# Exploring replacements in a nanobody designed against translation initiation factor IF-1 2

The target, translation initiation factor IF-1 2: MAADDHIEMEGVVEEALPGTLFRVVLENGHEVLAHLCGKMRKFRIRVLPGDKVTVHISPYDLTKGRIARRTTTPSGGPRPARSGNRR

The starting nanobody, numbered sequentially along its chain: EVQLVESGGRLVRTGGSLRLSCAASGLTSDRYKISWFRQAPGKEREVVAWIPNRNGKFWHADFVKGRFTISRDNAKNTVYLQMNSLKPEDTAVYYCARIEHRRTTGTAHWGQGTQVTVSS

Every structure here, and every gain, loss or lack of change in binding, is computed rather than measured.

## K to T at position 33, W to D at position 50

Problem: Binder K33, in the CDR1 loop, touches target H30 and E31. Binder W50, in CDR2, rests against target I7, M9, N28, H30 and L62. What happens when they become threonine and aspartate?

Solution: Predicted binding is weaker, so the starting design remains the running best. No reliable pose emerges, and neither replacement can be singled out.

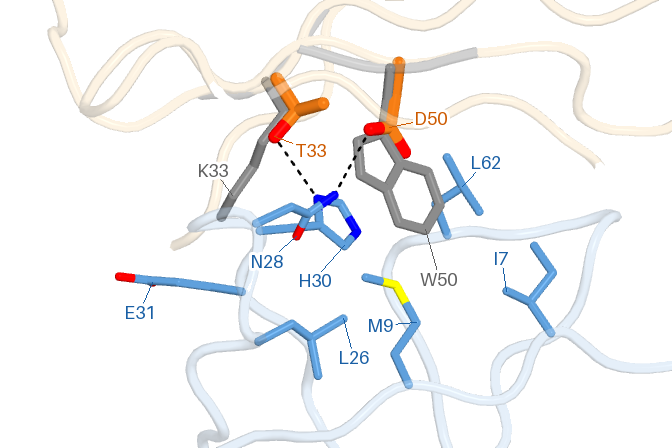
K to T at position 33 and W to D at position 50 near target I7, M9, H30 and E31, with old side chains gray, new ones orange and target residues blue. In every panel, a dashed line is a polar contact in that particular model; the text counts only contacts that most of the models share.

## I to Y at position 99, R to D at position 103

Problem: In the binder's CDR3, I99 contacts target L62 and T63, while R103 forms a salt bridge with target E15 and a backbone hydrogen bond to target R23. How do tyrosine and aspartate fare?

Solution: The calculation strongly disfavors the pair and cannot place the binder confidently. Tyrosine may crowd the interface, or aspartate may repel target E15.

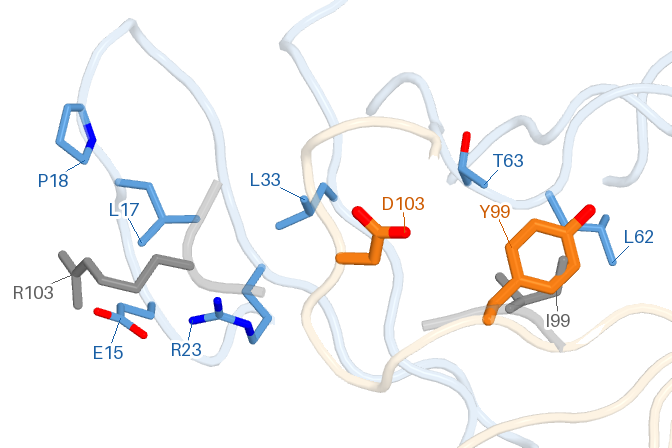
I to Y at position 99 and R to D at position 103, overlaid on the earlier pose near target E15, R23, L62 and T63.

## W to N at position 50

Problem: Binder W50 covers a patch that includes the hydrophobic target residues I7, M9 and L62. What does a small, polar asparagine do here?

Solution: It is predicted to weaken binding greatly. The pose is uncertain, but asparagine probably cannot bury the surface that tryptophan covers.

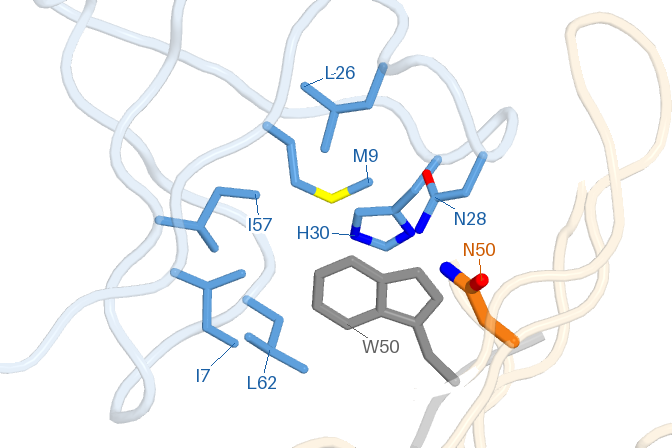
W to N at position 50 among target I7, M9, H30 and L62.

## W to D at position 50

Problem: What if binder W50, on that same patch, becomes aspartate with no other replacement?

Solution: This is a far poorer predicted binder, with no dependable pose. Losing the ring and putting a charge against hydrophobic residues are both likely costs.

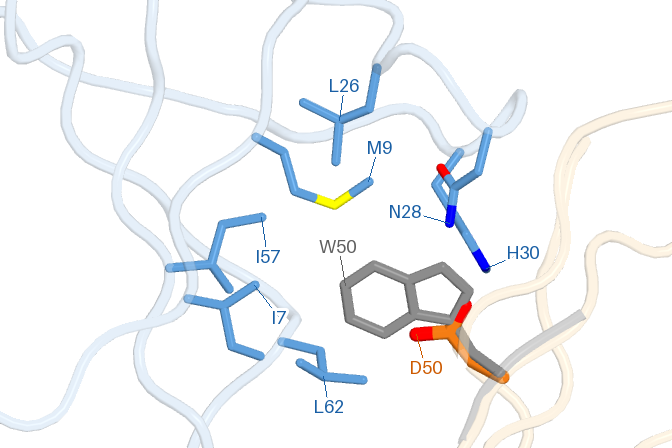
W to D at position 50, overlaid on the earlier pose near target I7, M9 and L62.

## H to I at position 101

Problem: Binder H101, in CDR3, hydrogen-bonds to the backbone of target E31 and lies against target E31, V32 and L33. How does isoleucine compare?

Solution: Predicted binding is stronger, and this variant becomes the running best. I101 contacts target R23, E31, L33 and T63. Its nonpolar fit apparently outweighs losing both the histidine's hydrogen bond and the one from binder R103 to target R23.

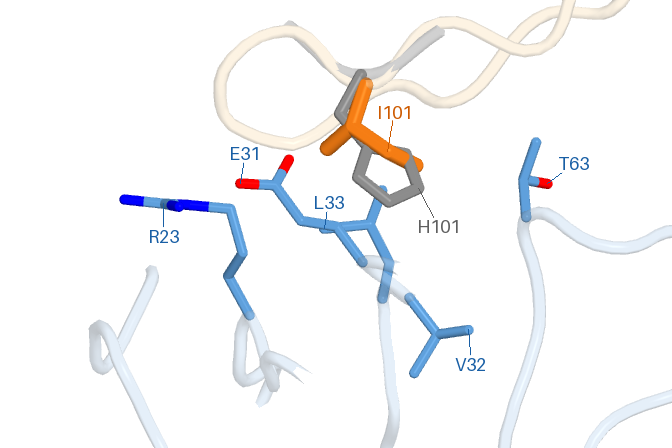
H to I at position 101 beside target R23, E31, L33 and T63.

## P to T at position 52

Problem: Binder P52, in CDR2, only grazes target N28 and H30. What is the effect of threonine?

Solution: The predicted effect is strongly negative, and the pose is unresolved. Such light contacts do not explain the loss; with its present neighbors, proline may help shape the loop.

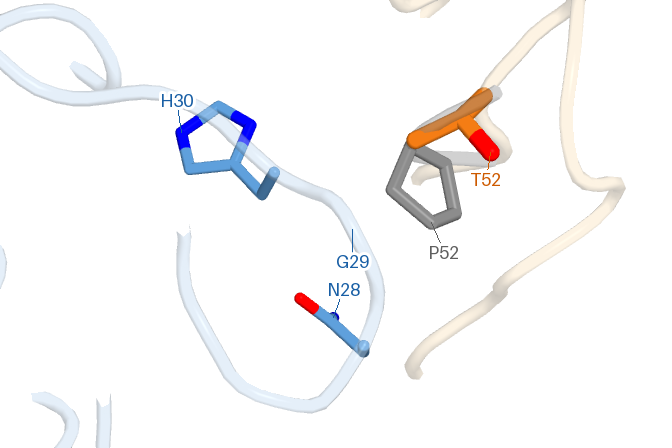
P to T at position 52, overlaid on the earlier pose near target N28, G29 and H30.

## W to D at position 50, I to L at position 101

Problem: Binder W50 now touches target M9, H30 and L62, and binder I101 touches target R23, E31, L33 and T63. What do aspartate and leucine do together?

Solution: Predicted binding is much weaker, without a trustworthy pose. Losing W50 is probably enough to explain this, leaving leucine's effect unknown.

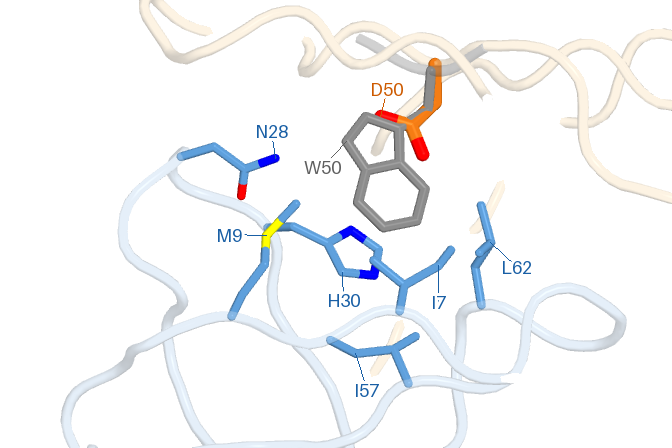
W to D at position 50, overlaid on the earlier pose near target M9, H30 and L62.

## W to M at position 59

Problem: Binder W59, in CDR2, leans on target I7 and M9. How does flexible methionine compare?

Solution: Predicted binding is essentially unchanged, and the running best keeps W59. M59 contacts only target M9, suggesting that a smaller hydrophobic side chain suffices here.

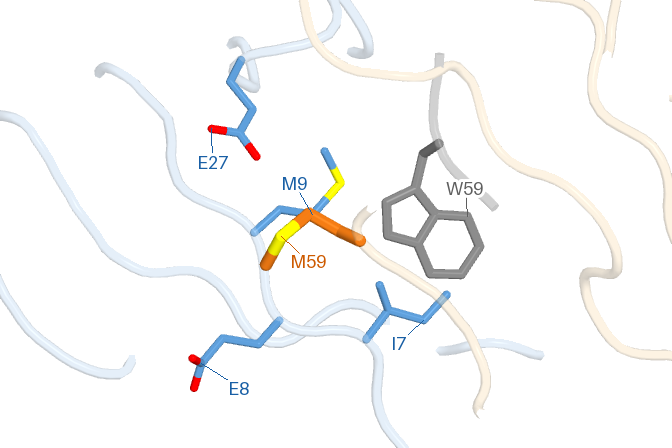
W to M at position 59 near target I7 and M9, with the old binder overlaid on the new pose.

## S to Y at position 35, K to Y at position 57

Problem: Binder S35, in CDR1, brushes target L62, and binder K57, in CDR2, brushes target N28. What happens when both become tyrosine?

Solution: The pair is heavily disfavored by the calculation, and no clear pose results. One or both rings may lack room.

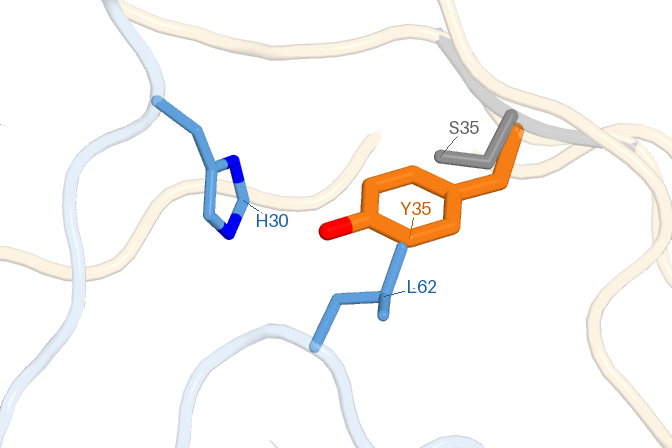
S to Y at position 35, overlaid on the earlier pose near target H30 and L62.

## P to V at position 52

Problem: Binder P52 makes only glancing contact with target N28 and H30. What does valine do in its place?

Solution: Valine is predicted to weaken binding sharply, leaving the pose uncertain. Like threonine, it branches close to the backbone, which these surroundings may accommodate poorly.

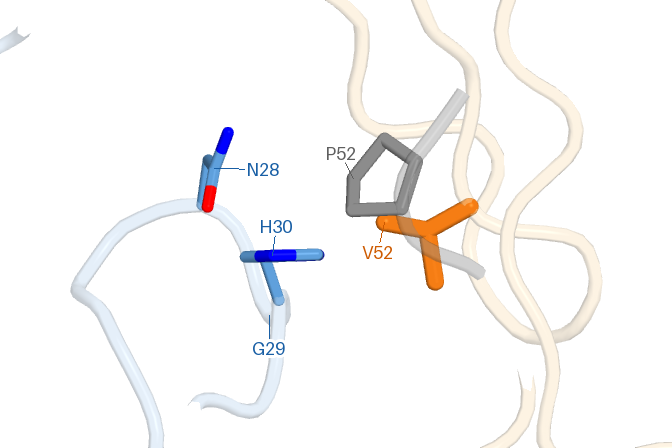
P to V at position 52, overlaid on the earlier pose near target N28, G29 and H30.

## A to T at position 108

Problem: Binder A108, in CDR3, has no consistent contact with the target. Does threonine make a difference?

Solution: The predicted effect is positive, and T108 joins I101 in the running best. It lightly touches target D61 and T63, while binder K33 gains a salt bridge with target E31. The benefit may therefore be partly indirect.

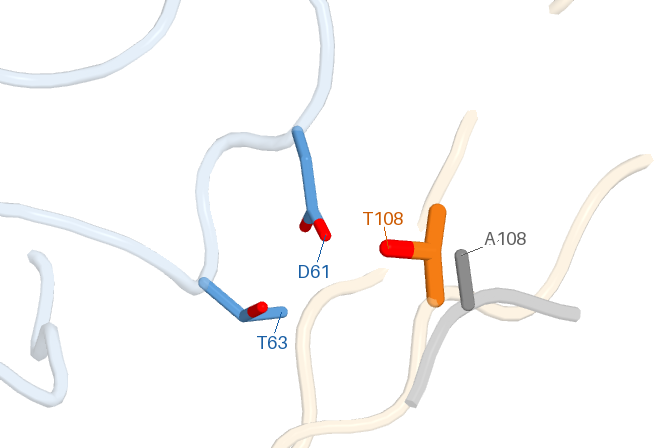
A to T at position 108 beside target D61 and T63.

## K to S at position 33, P to T at position 52

Problem: Binder K33 now pairs with target E31, while binder P52 has no lasting target contact. How do serine and threonine fare together?

Solution: The variant is a better predicted binder, and both replacements enter the running best. S33 hydrogen-bonds to target H30, while T52 hydrogen-bonds to the backbone of target N28 and touches target G29. Binder N55 also bonds to that backbone and binder K57 settles against target N28, although binder R31 approaches the like-charged target R23.

Threonine at 52 is disfavored in the earlier background, so the smaller S33 may make room for it. Serine is not tested alone, however, and T108 is now present too.

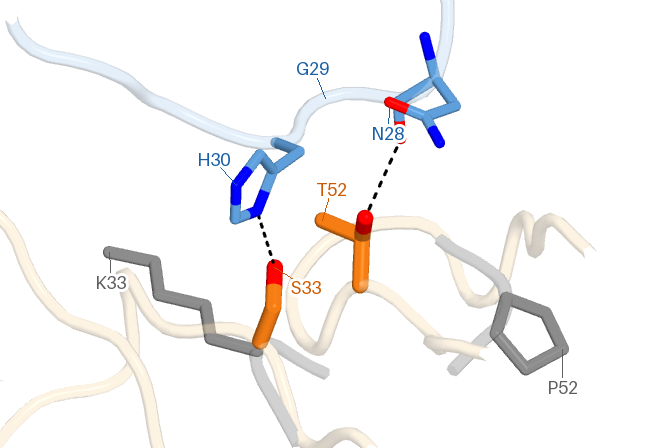
K to S at position 33 and P to T at position 52 near target N28, G29 and H30, with the old binder overlaid on the new pose.

## W to D at position 50, alongside S33 and T52

Problem: In this running best, binder W50 spans target I7, M9, N28, H30 and L62. What does aspartate do in this setting?

Solution: Predicted binding is far weaker. D50 retains only target L62, and binder N55 loses its hydrogen bond, though binder T52 gains contact with target H30. This supports the idea that the patch needs broad hydrophobic cover.

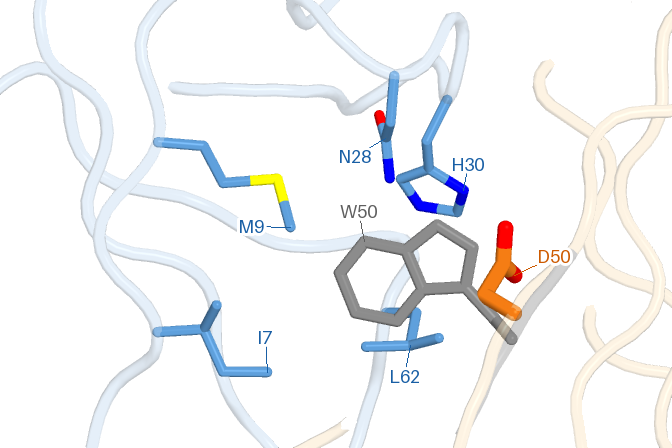
W to D at position 50 among target I7, M9, N28, H30 and L62.

## I to W at position 101

Problem: Binder I101 sits against target R23, E31, V32, L33 and T63. How does the larger tryptophan fare?

Solution: The calculation strongly disfavors it. W101 hydrogen-bonds to the backbone of target E31 and keeps every contact except target R23, while binder I99 loses target H30. Histidine makes the same bond and also trails isoleucine, so a compact aliphatic shape probably matters more.

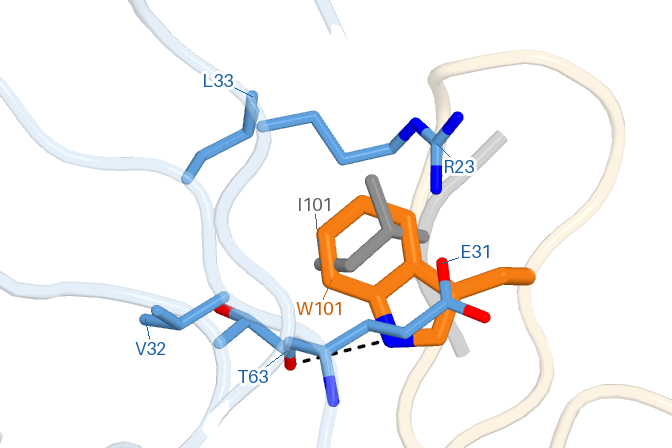
I to W at position 101 beside target R23, E31, V32, L33 and T63.

## S to Q at position 33

Problem: Binder S33 hydrogen-bonds to target H30. What changes with the longer glutamine?

Solution: The predicted effect is large and negative. Q33 still bonds to target H30 and also presses against it, but binder N55 loses its bond to target N28. The extra length may displace CDR2.

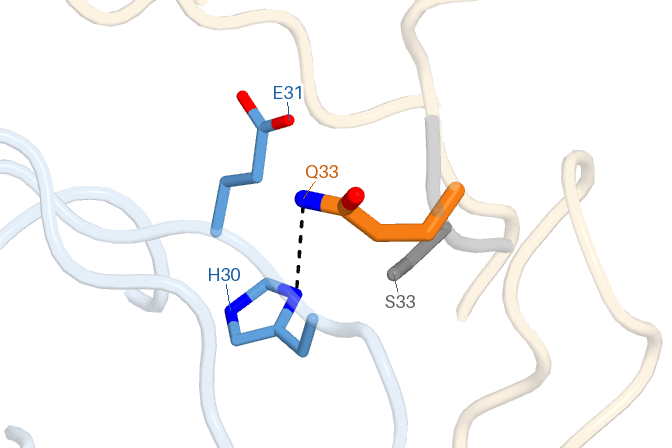
S to Q at position 33 beside target H30 and E31.

## F to H at position 58, G to V at position 106

Problem: Binder F58, in CDR2, skims target N28, and binder G106, in CDR3, skims target L33 and T63. What follows from histidine and valine?

Solution: The result is a much poorer predicted binder. H58 makes no stable contact, and V106 rests on target L33 and T63. Binder F37 loses target Y60, and binder I101 loses target T63. Valine may crowd its neighbors, but either replacement could be responsible.

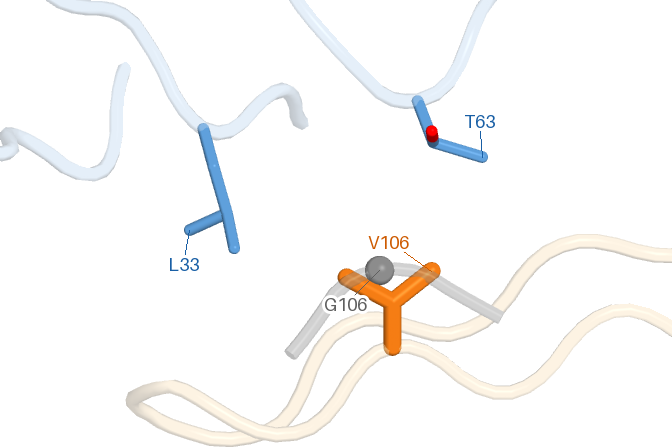
G to V at position 106 beside target L33 and T63.

## W to D at position 50, I to L at position 101, alongside S33 and T52

Problem: Binder W50 covers the patch around target M9, and binder I101 contacts target R23, E31, V32, L33 and T63. How do aspartate and leucine fare in this background?

Solution: Together they are predicted to weaken binding greatly. D50 touches only target L62, L101 loses target R23, and binder N55 loses its hydrogen bond. The resemblance to aspartate alone suggests that position 50 dominates.

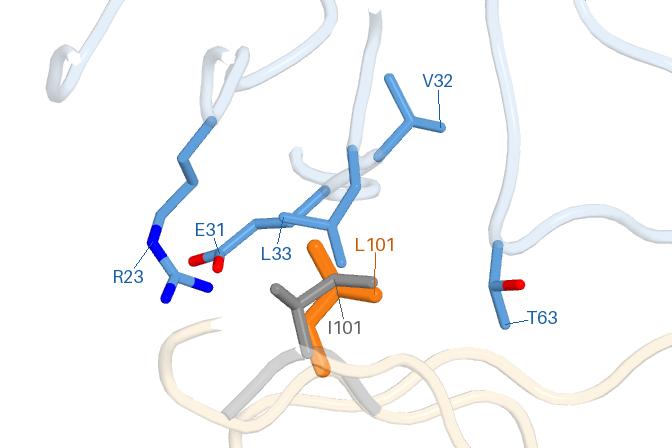
I to L at position 101 beside target R23, E31, V32, L33 and T63.

## R to N at position 54, G to L at position 106

Problem: Binder R54, in CDR2, has no regular target contact, and binder G106 just reaches target L33 and T63. What do asparagine and leucine do?

Solution: Predicted binding is far weaker, with no reliable pose. Both variants that enlarge G106 fare poorly, hinting at limited room, though neither isolates that replacement.

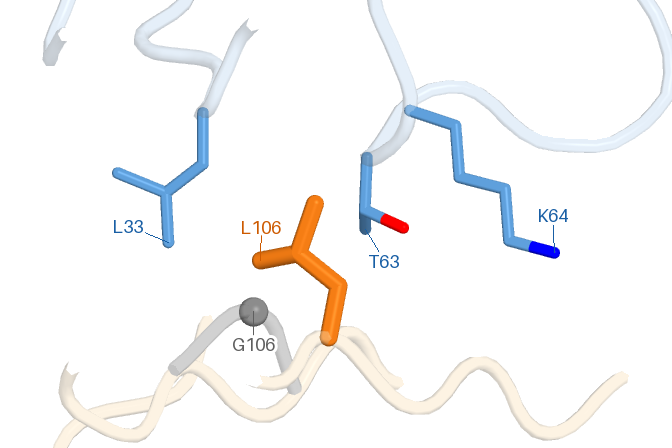
G to L at position 106 near target L33, T63 and K64.

## What this target wants from a binder

The overall best design: EVQLVESGGRLVRTGGSLRLSCAASGLTSDRYSISWFRQAPGKEREVVAWITNRNGKFWHADFVKGRFTISRDNAKNTVYLQMNSLKPEDTAVYYCARIEIRRTTGTTHWGQGTQVTVSS

It combines K to S at position 33, P to T at position 52, H to I at position 101 and A to T at position 108. Its predicted binding is far stronger than the starting design's, and its interface is modelled with confidence.

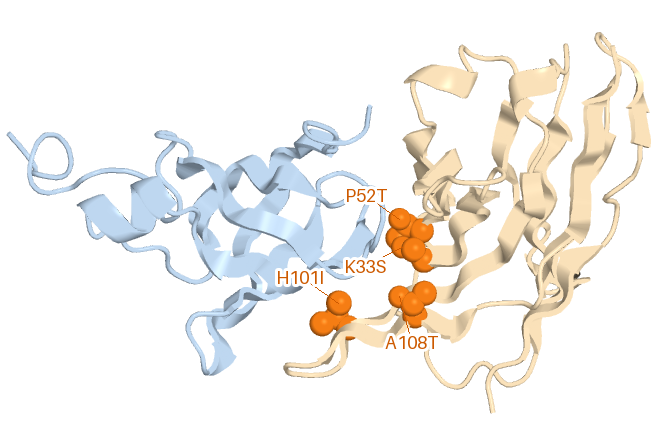
The final complex, with the target pale blue, the binder pale orange and side chains that differ from the start as orange spheres.

The predictions favor a broad hydrophobic ring at binder position 50, covering target I7, M9 and L62, and a compact isoleucine at 101, against the target strand from E31 to L33. Binder position 59 accepts tryptophan or methionine. Binder I99 adds packing, while framework residues F37, E44, E46 and V47, never varied here, meet the target loop from P59 to L62.

Near target N28 and H30, the calculations prefer small hydrogen-bonding residues, with binder S33 and T52 taken together. They also favor threonine at binder position 108.

They disfavor small polar residues at binder position 50, glutamine at 33, tryptophan at 101, and threonine or valine at 52 while K33 remains. Added bulk at 35, 57, 99 or 106 and charge reversal at 103 also look risky, although that evidence comes only from paired replacements.